Side-chain replacements in a minibinder against 3-hydroxyacyl-ACP dehydratase

The target is 3-hydroxyacyl-ACP dehydratase from Actinomycetes.

Target sequence: MTAATRARVSPVAAEVRVEARTEDGLTAVARAEIRENEPVFAGHYPDFPIFPGVCVLECVQRAATDGEAAPAPSDLAAVESARFAGAVYPGDTLHLTLTWRPTEGGLRCDAVALTQRGRAATVRLRYTTAGGER

Starting binder sequence: MEFEYESEYGTVTIRSLNGKLGPGDDYEIKAEAKNEPAITVAILEAFKEAGLPELSEEDFEAFREAALEEERKLQ

In silico complex, binder last:
Amino acid sequence: MTAATRARVSPVAAEVRVEARTEDGLTAVARAEIRENEPVFAGHYPDFPIFPGVCVLECVQRAATDGEAAPAPSDLAAVESARFAGAVYPGDTLHLTLTWRPTEGGLRCDAVALTQRGRAATVRLRYTTAGGER
Amino acid sequence: MEFEYESEYGTVTIRSLNGKLGPGDDYEIKAEAKNEPAITVAILEAFKEAGLPELSEEDFEAFREAALEEERKLQ
């Protein structure tokens, strides 16, 4: 069991699917369908459902550590910035574009989350590379 | 407007970019901790402390408990 990035128990029911990556492995695209039946919508909010920012971040983190996308096994060390500037509603598709850059001892991942209404979030994550010999 | 949160799990900063902290507002977070589950716990607690109701009480506890279970397995 080497893939530690499989879906875990969380309020997010949506499946995050990696759709493609570049040949250099430093850019990937993923998507998640945010359906009306997401559990969080019952409580967030009556009469005005909005997919929570922490749930958007969870989708990004799942994509960023997915074995089909991530350049190397890695552990999240920081959210350097996560900006939430647009609401995500039931029925939206989140389109994620993730770009990695090497850093000292790890990777930085920049992600953009889009819906049909434009940019919903911009996220920068700092990872340390897993693997004890480095 | 900026809210800072520090706990045994990590540090989180929440900064409003439009002067409000509510659903659909424009805001930024930063977080740092020992590992991924600890970052998750720190973020959830910071949102709750800041009064930014991202999750229902039930969902907050469920997500927080799942992250703590993962942290325990890594120890």

Every gain, loss and unchanged result described here, like every structure, is computed rather than measured.

The first candidate, Tyr27Phe in the binder's third strand, ranks about the same as the start, which is retained. Either residue pairs its backbone with target Phe84 and rests against it, so the hydroxyl appears dispensable here.

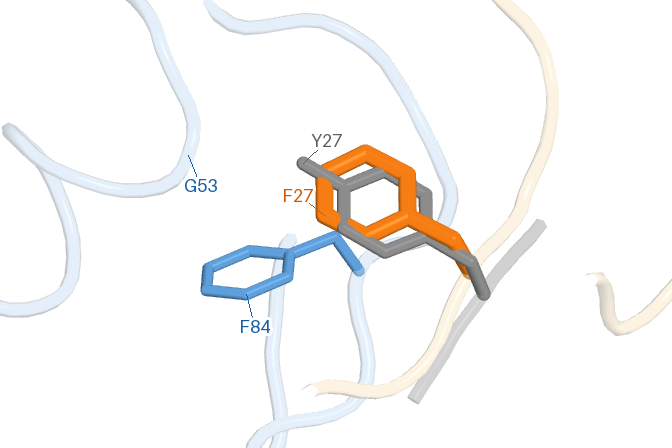
Tyr27Phe with target Gly53 and Phe84, showing the old side chain in gray, the new in orange and target residues in blue. Here and below, any dashes link polar atoms that lie close in one sampled model; only those that persist from model to model count as bonds in the text.

With the loop replacement Leu55Ala, the modelled interface improves, making this the best design so far. Alanine gives up leucine's packing against target Pro52 and Val54, so the benefit may be indirect: binder Pro23 now meets target Phe48, and binder Tyr27 hydrogen-bonds to the backbone of target Gly53.

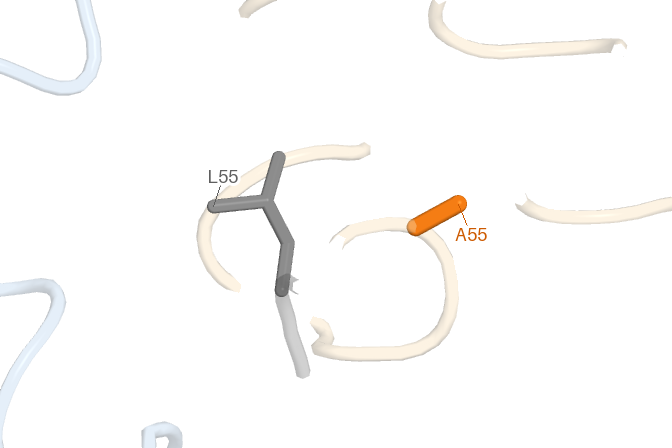
Leu55Ala, with the old binder overlaid on the new pose and no target residue near enough to draw.

Pro23Val/Phe47Ile/Glu54Asn ranks worse. In the binder's loops, Val23 loses target Phe48, and Asn54 trades hydrogen bonds to the target backbone at Gly53 and Val54 for one with Tyr45. In the first helix, Ile47 only grazes target Val54. Any of these changes could be responsible.

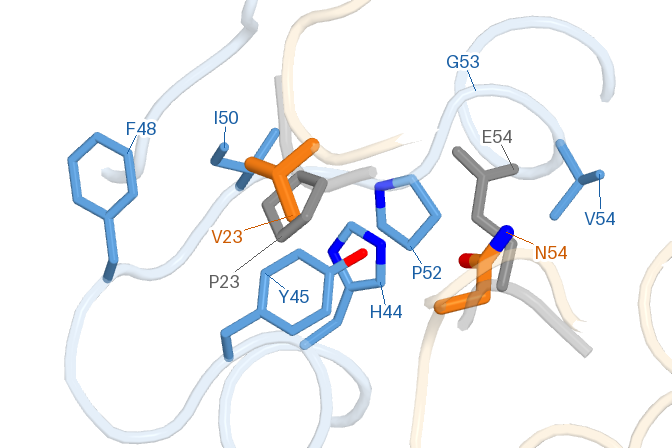
Glu54Asn and Pro23Val among target residues including Tyr45, Phe48, Gly53 and Val54.

Phe63Leu, in the second helix, makes the modelled interface deteriorate sharply. Phenylalanine covers target Ser10 and Pro11, whereas leucine reaches only Pro11, and nearby binder Asp59 and Phe60 lose packing too. A broad ring probably helps seat this helix.

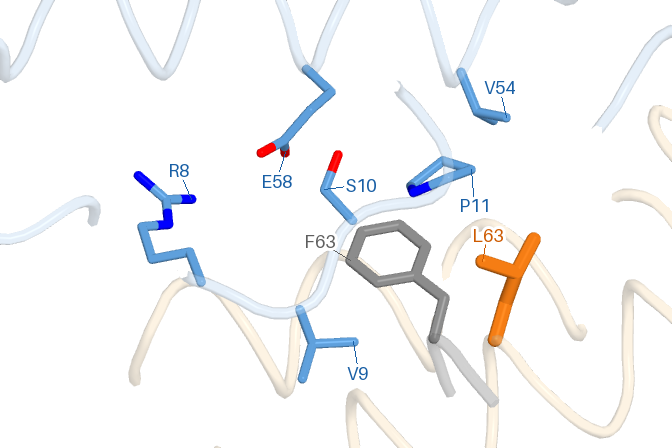
Phe63Leu with target Arg8 through Pro11, Val54 and Glu58.

One turn away, Phe60Tyr ranks far worse than the best design so far. Phenylalanine nestles against target Pro11, Pro52 and Cys55, while tyrosine finds no lasting contact. This largely nonpolar patch may offer the added hydroxyl neither room nor a partner.

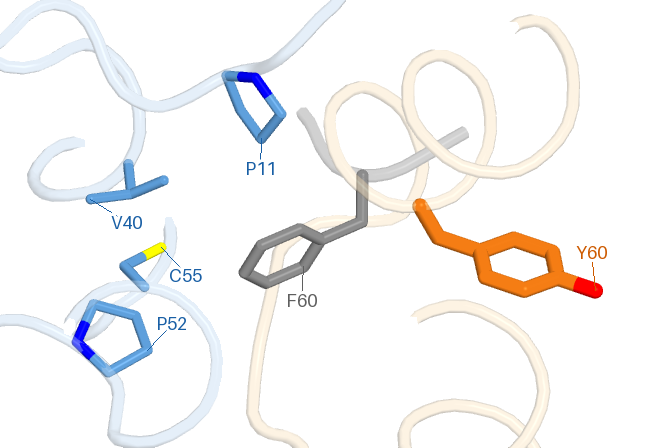
Phe60Tyr with target Pro11, Val40, Pro52 and Cys55.

The candidate carrying Leu44Asp, in the first helix, ranks far worse. Leucine merely brushes target Val54 and aspartate makes no stable contact, which hardly explains so large an effect. Placing a charge at a hydrophobic position may disturb the binder's own packing.

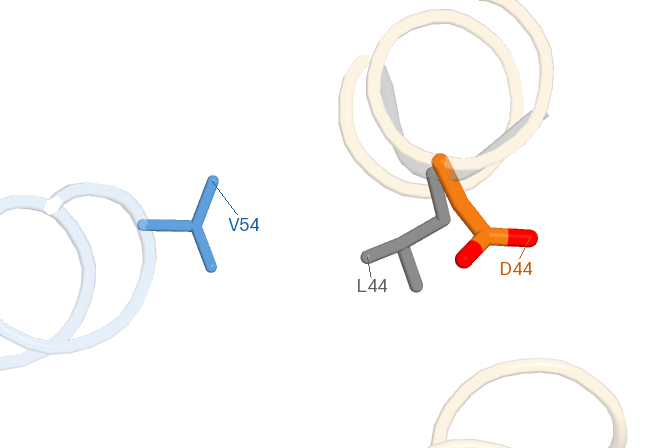
Leu44Asp with target Val54.

Under Asp26Glu/Glu28Tyr/Thr40Asp, the modelled interface deteriorates greatly. The binder's loop residue 26 still touches target Ala85, but its strand residue 28 loses the salt bridge to target Arg83. In the first helix, Asp40 gains a hydrogen bond to target Gln61 while bringing negative charge near target Glu58. Both electrostatic changes are plausible costs, though this candidate cannot separate them.

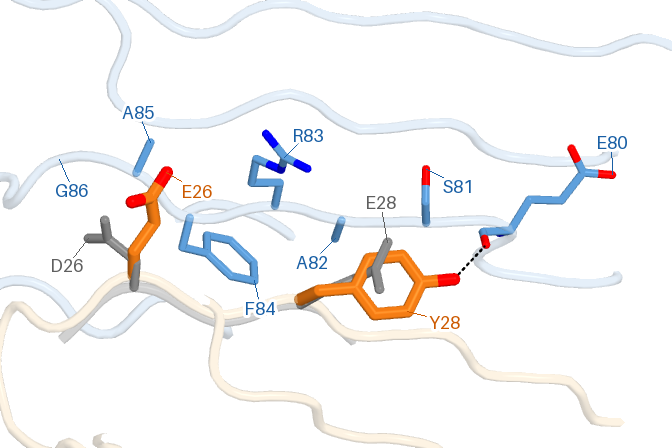
Glu28Tyr and Asp26Glu along target Glu80 through Gly86.

Leu17Glu/Glu32Ile/Phe60Met ranks worse, and the binder shifts on the target. Its loop residue 17 leaves target Arg83, its strand residue 32 loses a salt bridge to target Arg126, and flexible Met60 keeps none of the ring's packing. The blame may be shared.

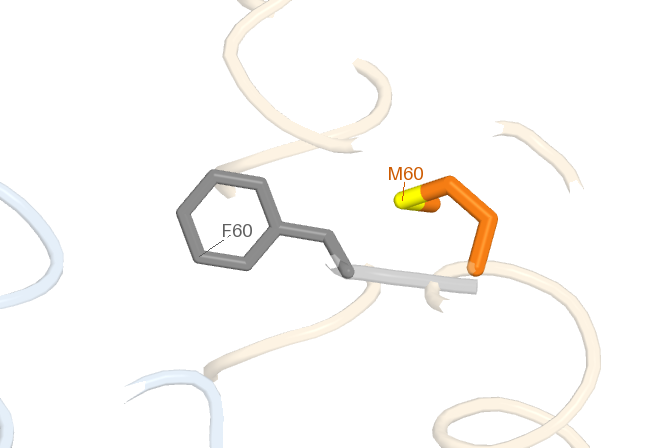
Phe60Met, with the old binder superimposed on the new pose and no target residue within drawing distance.

With Glu32Leu/Lys34Arg/Glu36Phe, the modelled interface deteriorates. Binder Leu32 stays against target Ala78 but cannot pair with Arg126, and the loop's Arg34 loses a faint touch on target Leu76. In the first helix, Phe36 lies against target Leu57, Glu58, Gln61 and Leu76 but forfeits the salt bridge to Arg8. The added packing apparently fails to repay the lost charge pairs.

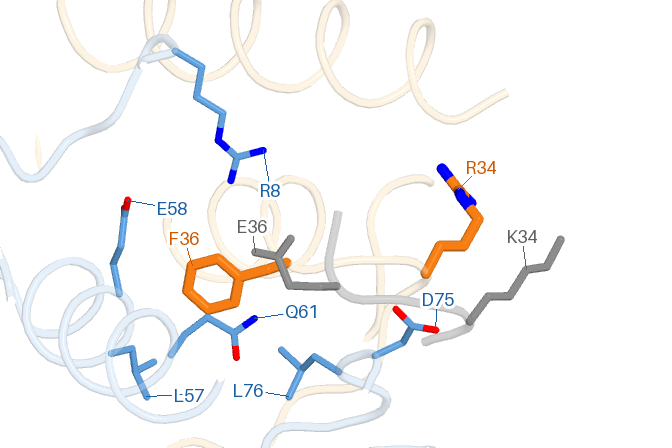
Glu36Phe and Lys34Arg with target residues including Arg8, Leu57, Glu58, Gln61 and Leu76.

Glu54Gln on its own ranks worse. Glutamate lies against target Pro52 and hydrogen-bonds to the target backbone at Gly53 and Val54, whereas glutamine only leans on Val54. Since the two are similar in size, the carboxylate's ability to accept bonds from backbone NH groups is probably what matters.

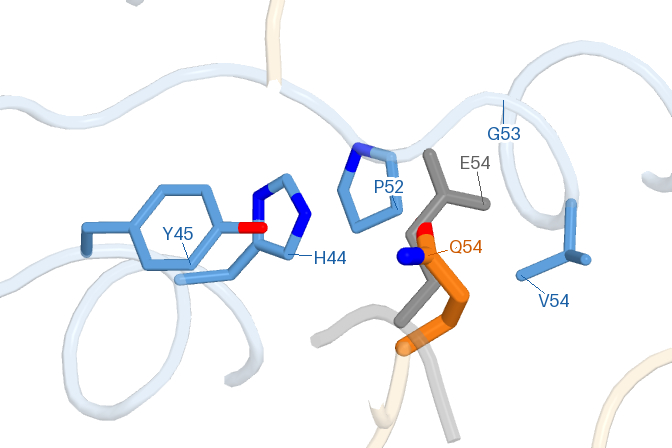
Glu54Gln with target His44, Tyr45 and Pro52 through Val54.

Next, Tyr27Leu/Ala31Trp/Asn35Tyr ranks far worse, and the binder can no longer be placed reliably on the target. Beforehand, its strand residues Tyr27 and Ala31 pair with the backbones of target Phe84 and Val79, and its loop residue Asn35 skims target Leu76. Bulky tryptophan might obstruct that pairing, but there are no trustworthy new contacts to confirm this.

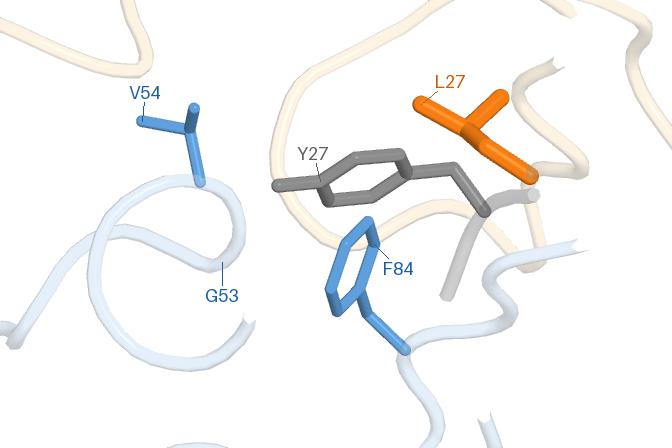
Tyr27Leu with target Gly53, Val54 and Phe84.

The modelled interface deteriorates with Glu28Gln. Glutamine preserves the hydrogen bond to target Ser81 and the packing against target Arg83, but not the salt bridge. This points to the charge itself as useful, and a new bridge from binder Asp26 to the same arginine does not appear to compensate.

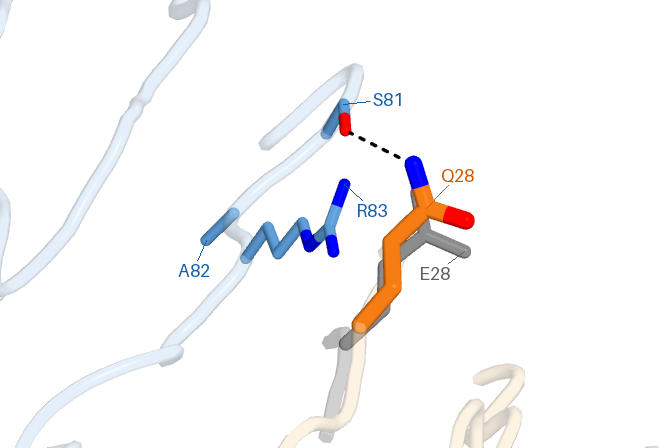
Glu28Gln with target Ser81, Ala82 and Arg83.

Glu36Pro ranks worse, and the binder's position changes. Proline touches target Ser74 and Leu76, but the salt bridge to target Arg8 and the backbone hydrogen bond with Leu76 disappear. Losing that charge pair is a likely cost, shared with the earlier phenylalanine here.

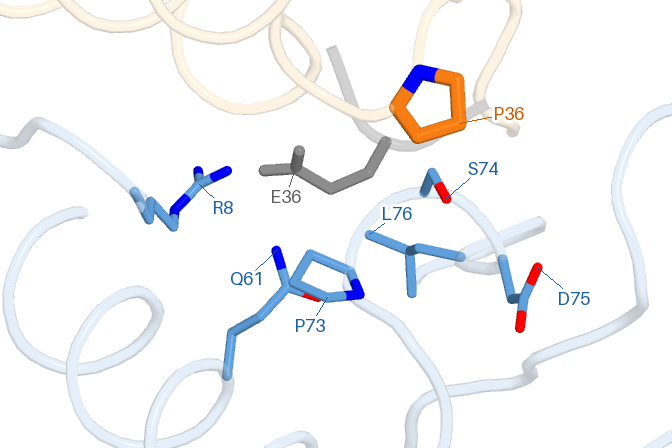
Glu36Pro with target Arg8, Gln61 and Pro73 through Leu76.

The Leu17Asp candidate ranks worse. Aspartate exchanges leucine's packing against target Arg83 for a salt bridge, while binder Phe60 loses target Pro11 and Pro52. An exposed charge pair may be worth less here than nonpolar contact, consistent with the earlier candidate containing Glu17.

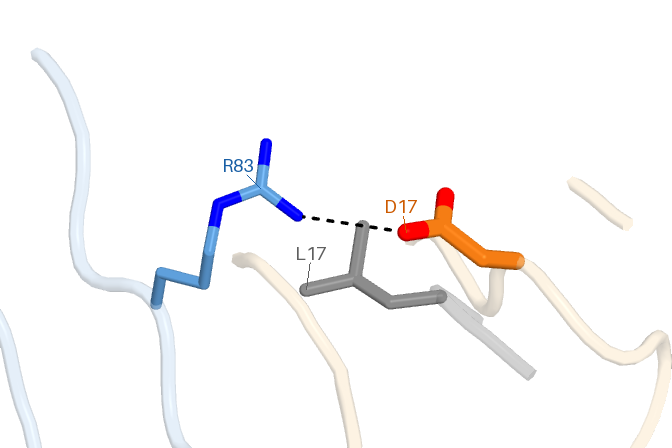
Leu17Asp with target Arg83.

With Phe63Trp, the modelled interface improves, and the replacement joins Ala55 in the best design so far. Tryptophan keeps target Ser10 and Pro11 and extends to Val54 and Glu58. The order of leucine, phenylalanine and tryptophan suggests that a larger aromatic surface fills this site better.

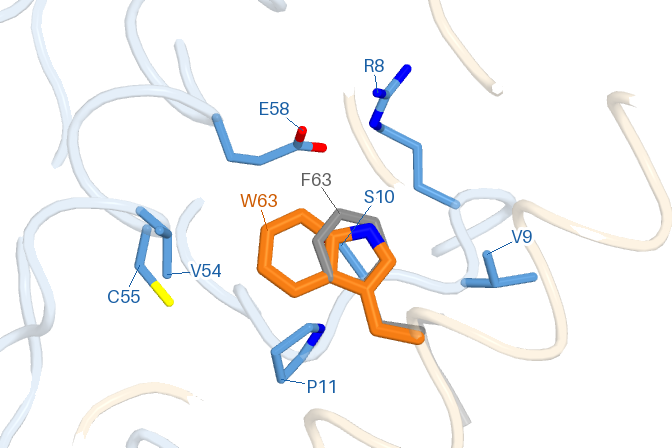
Phe63Trp with target Arg8 through Pro11, Val54, Cys55 and Glu58.

Built on that design, Phe47Val/Ala55Leu/Asp59Ile ranks better and is kept. Binder Val47 and the restored Leu55 both touch target Val54. In the second helix, Asp59 meets only target Pro11, whereas Ile59 also reaches Pro39 and Val40, a nonpolar patch that should suit it. No single replacement can be credited, and leucine's return suggests either that its value depends on its neighbours or that they outweigh its cost.

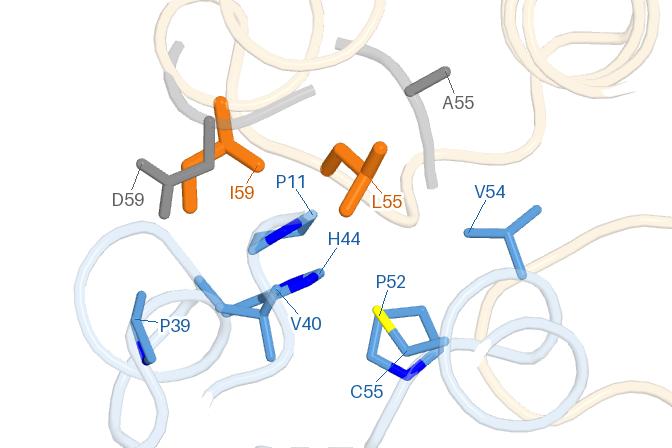
Asp59Ile and Ala55Leu with target residues including Pro11, Pro39, Val40 and Val54.

This last candidate is the best overall. It differs from the start by Phe47Val/Asp59Ile/Phe63Trp, ranks far better, and has a confidently predicted interface.

Final binder sequence: MEFEYESEYGTVTIRSLNGKLGPGDDYEIKAEAKNEPAITVAILEAVKEAGLPELSEEIFEAWREAALEEERKLQ

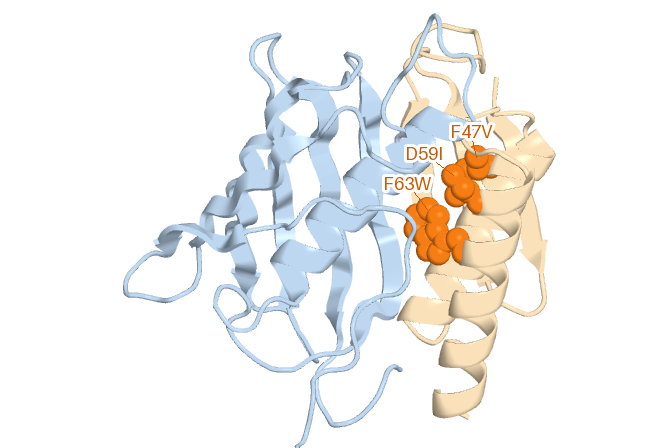
The whole final complex, with the target pale blue, the binder pale orange and side chains that differ from the start as orange spheres.

The predictions favor a binder whose residues 27, 29, 31 and 33 pair backbone to backbone with target Phe84, Ala82, Val79 and Ala77, with tyrosine or phenylalanine at 27. They favor glutamates at binder positions 28 and 36, and probably 32, facing target Arg83, Arg8 and Arg126 respectively, and another at 54 facing the backbone of target Gly53. Elsewhere the preferred binder side chains are hydrophobic: tryptophan at 63 over target Ser10, Pro11 and Val54, phenylalanine at 60, leucines at 17 and 44, and Val47, Leu55 and Ile59 as a set. They argue against neutralizing those glutamates, shrinking residue 63, adding a hydroxyl at 60, placing acids at 17 or 44 and, less certainly, crowding position 31.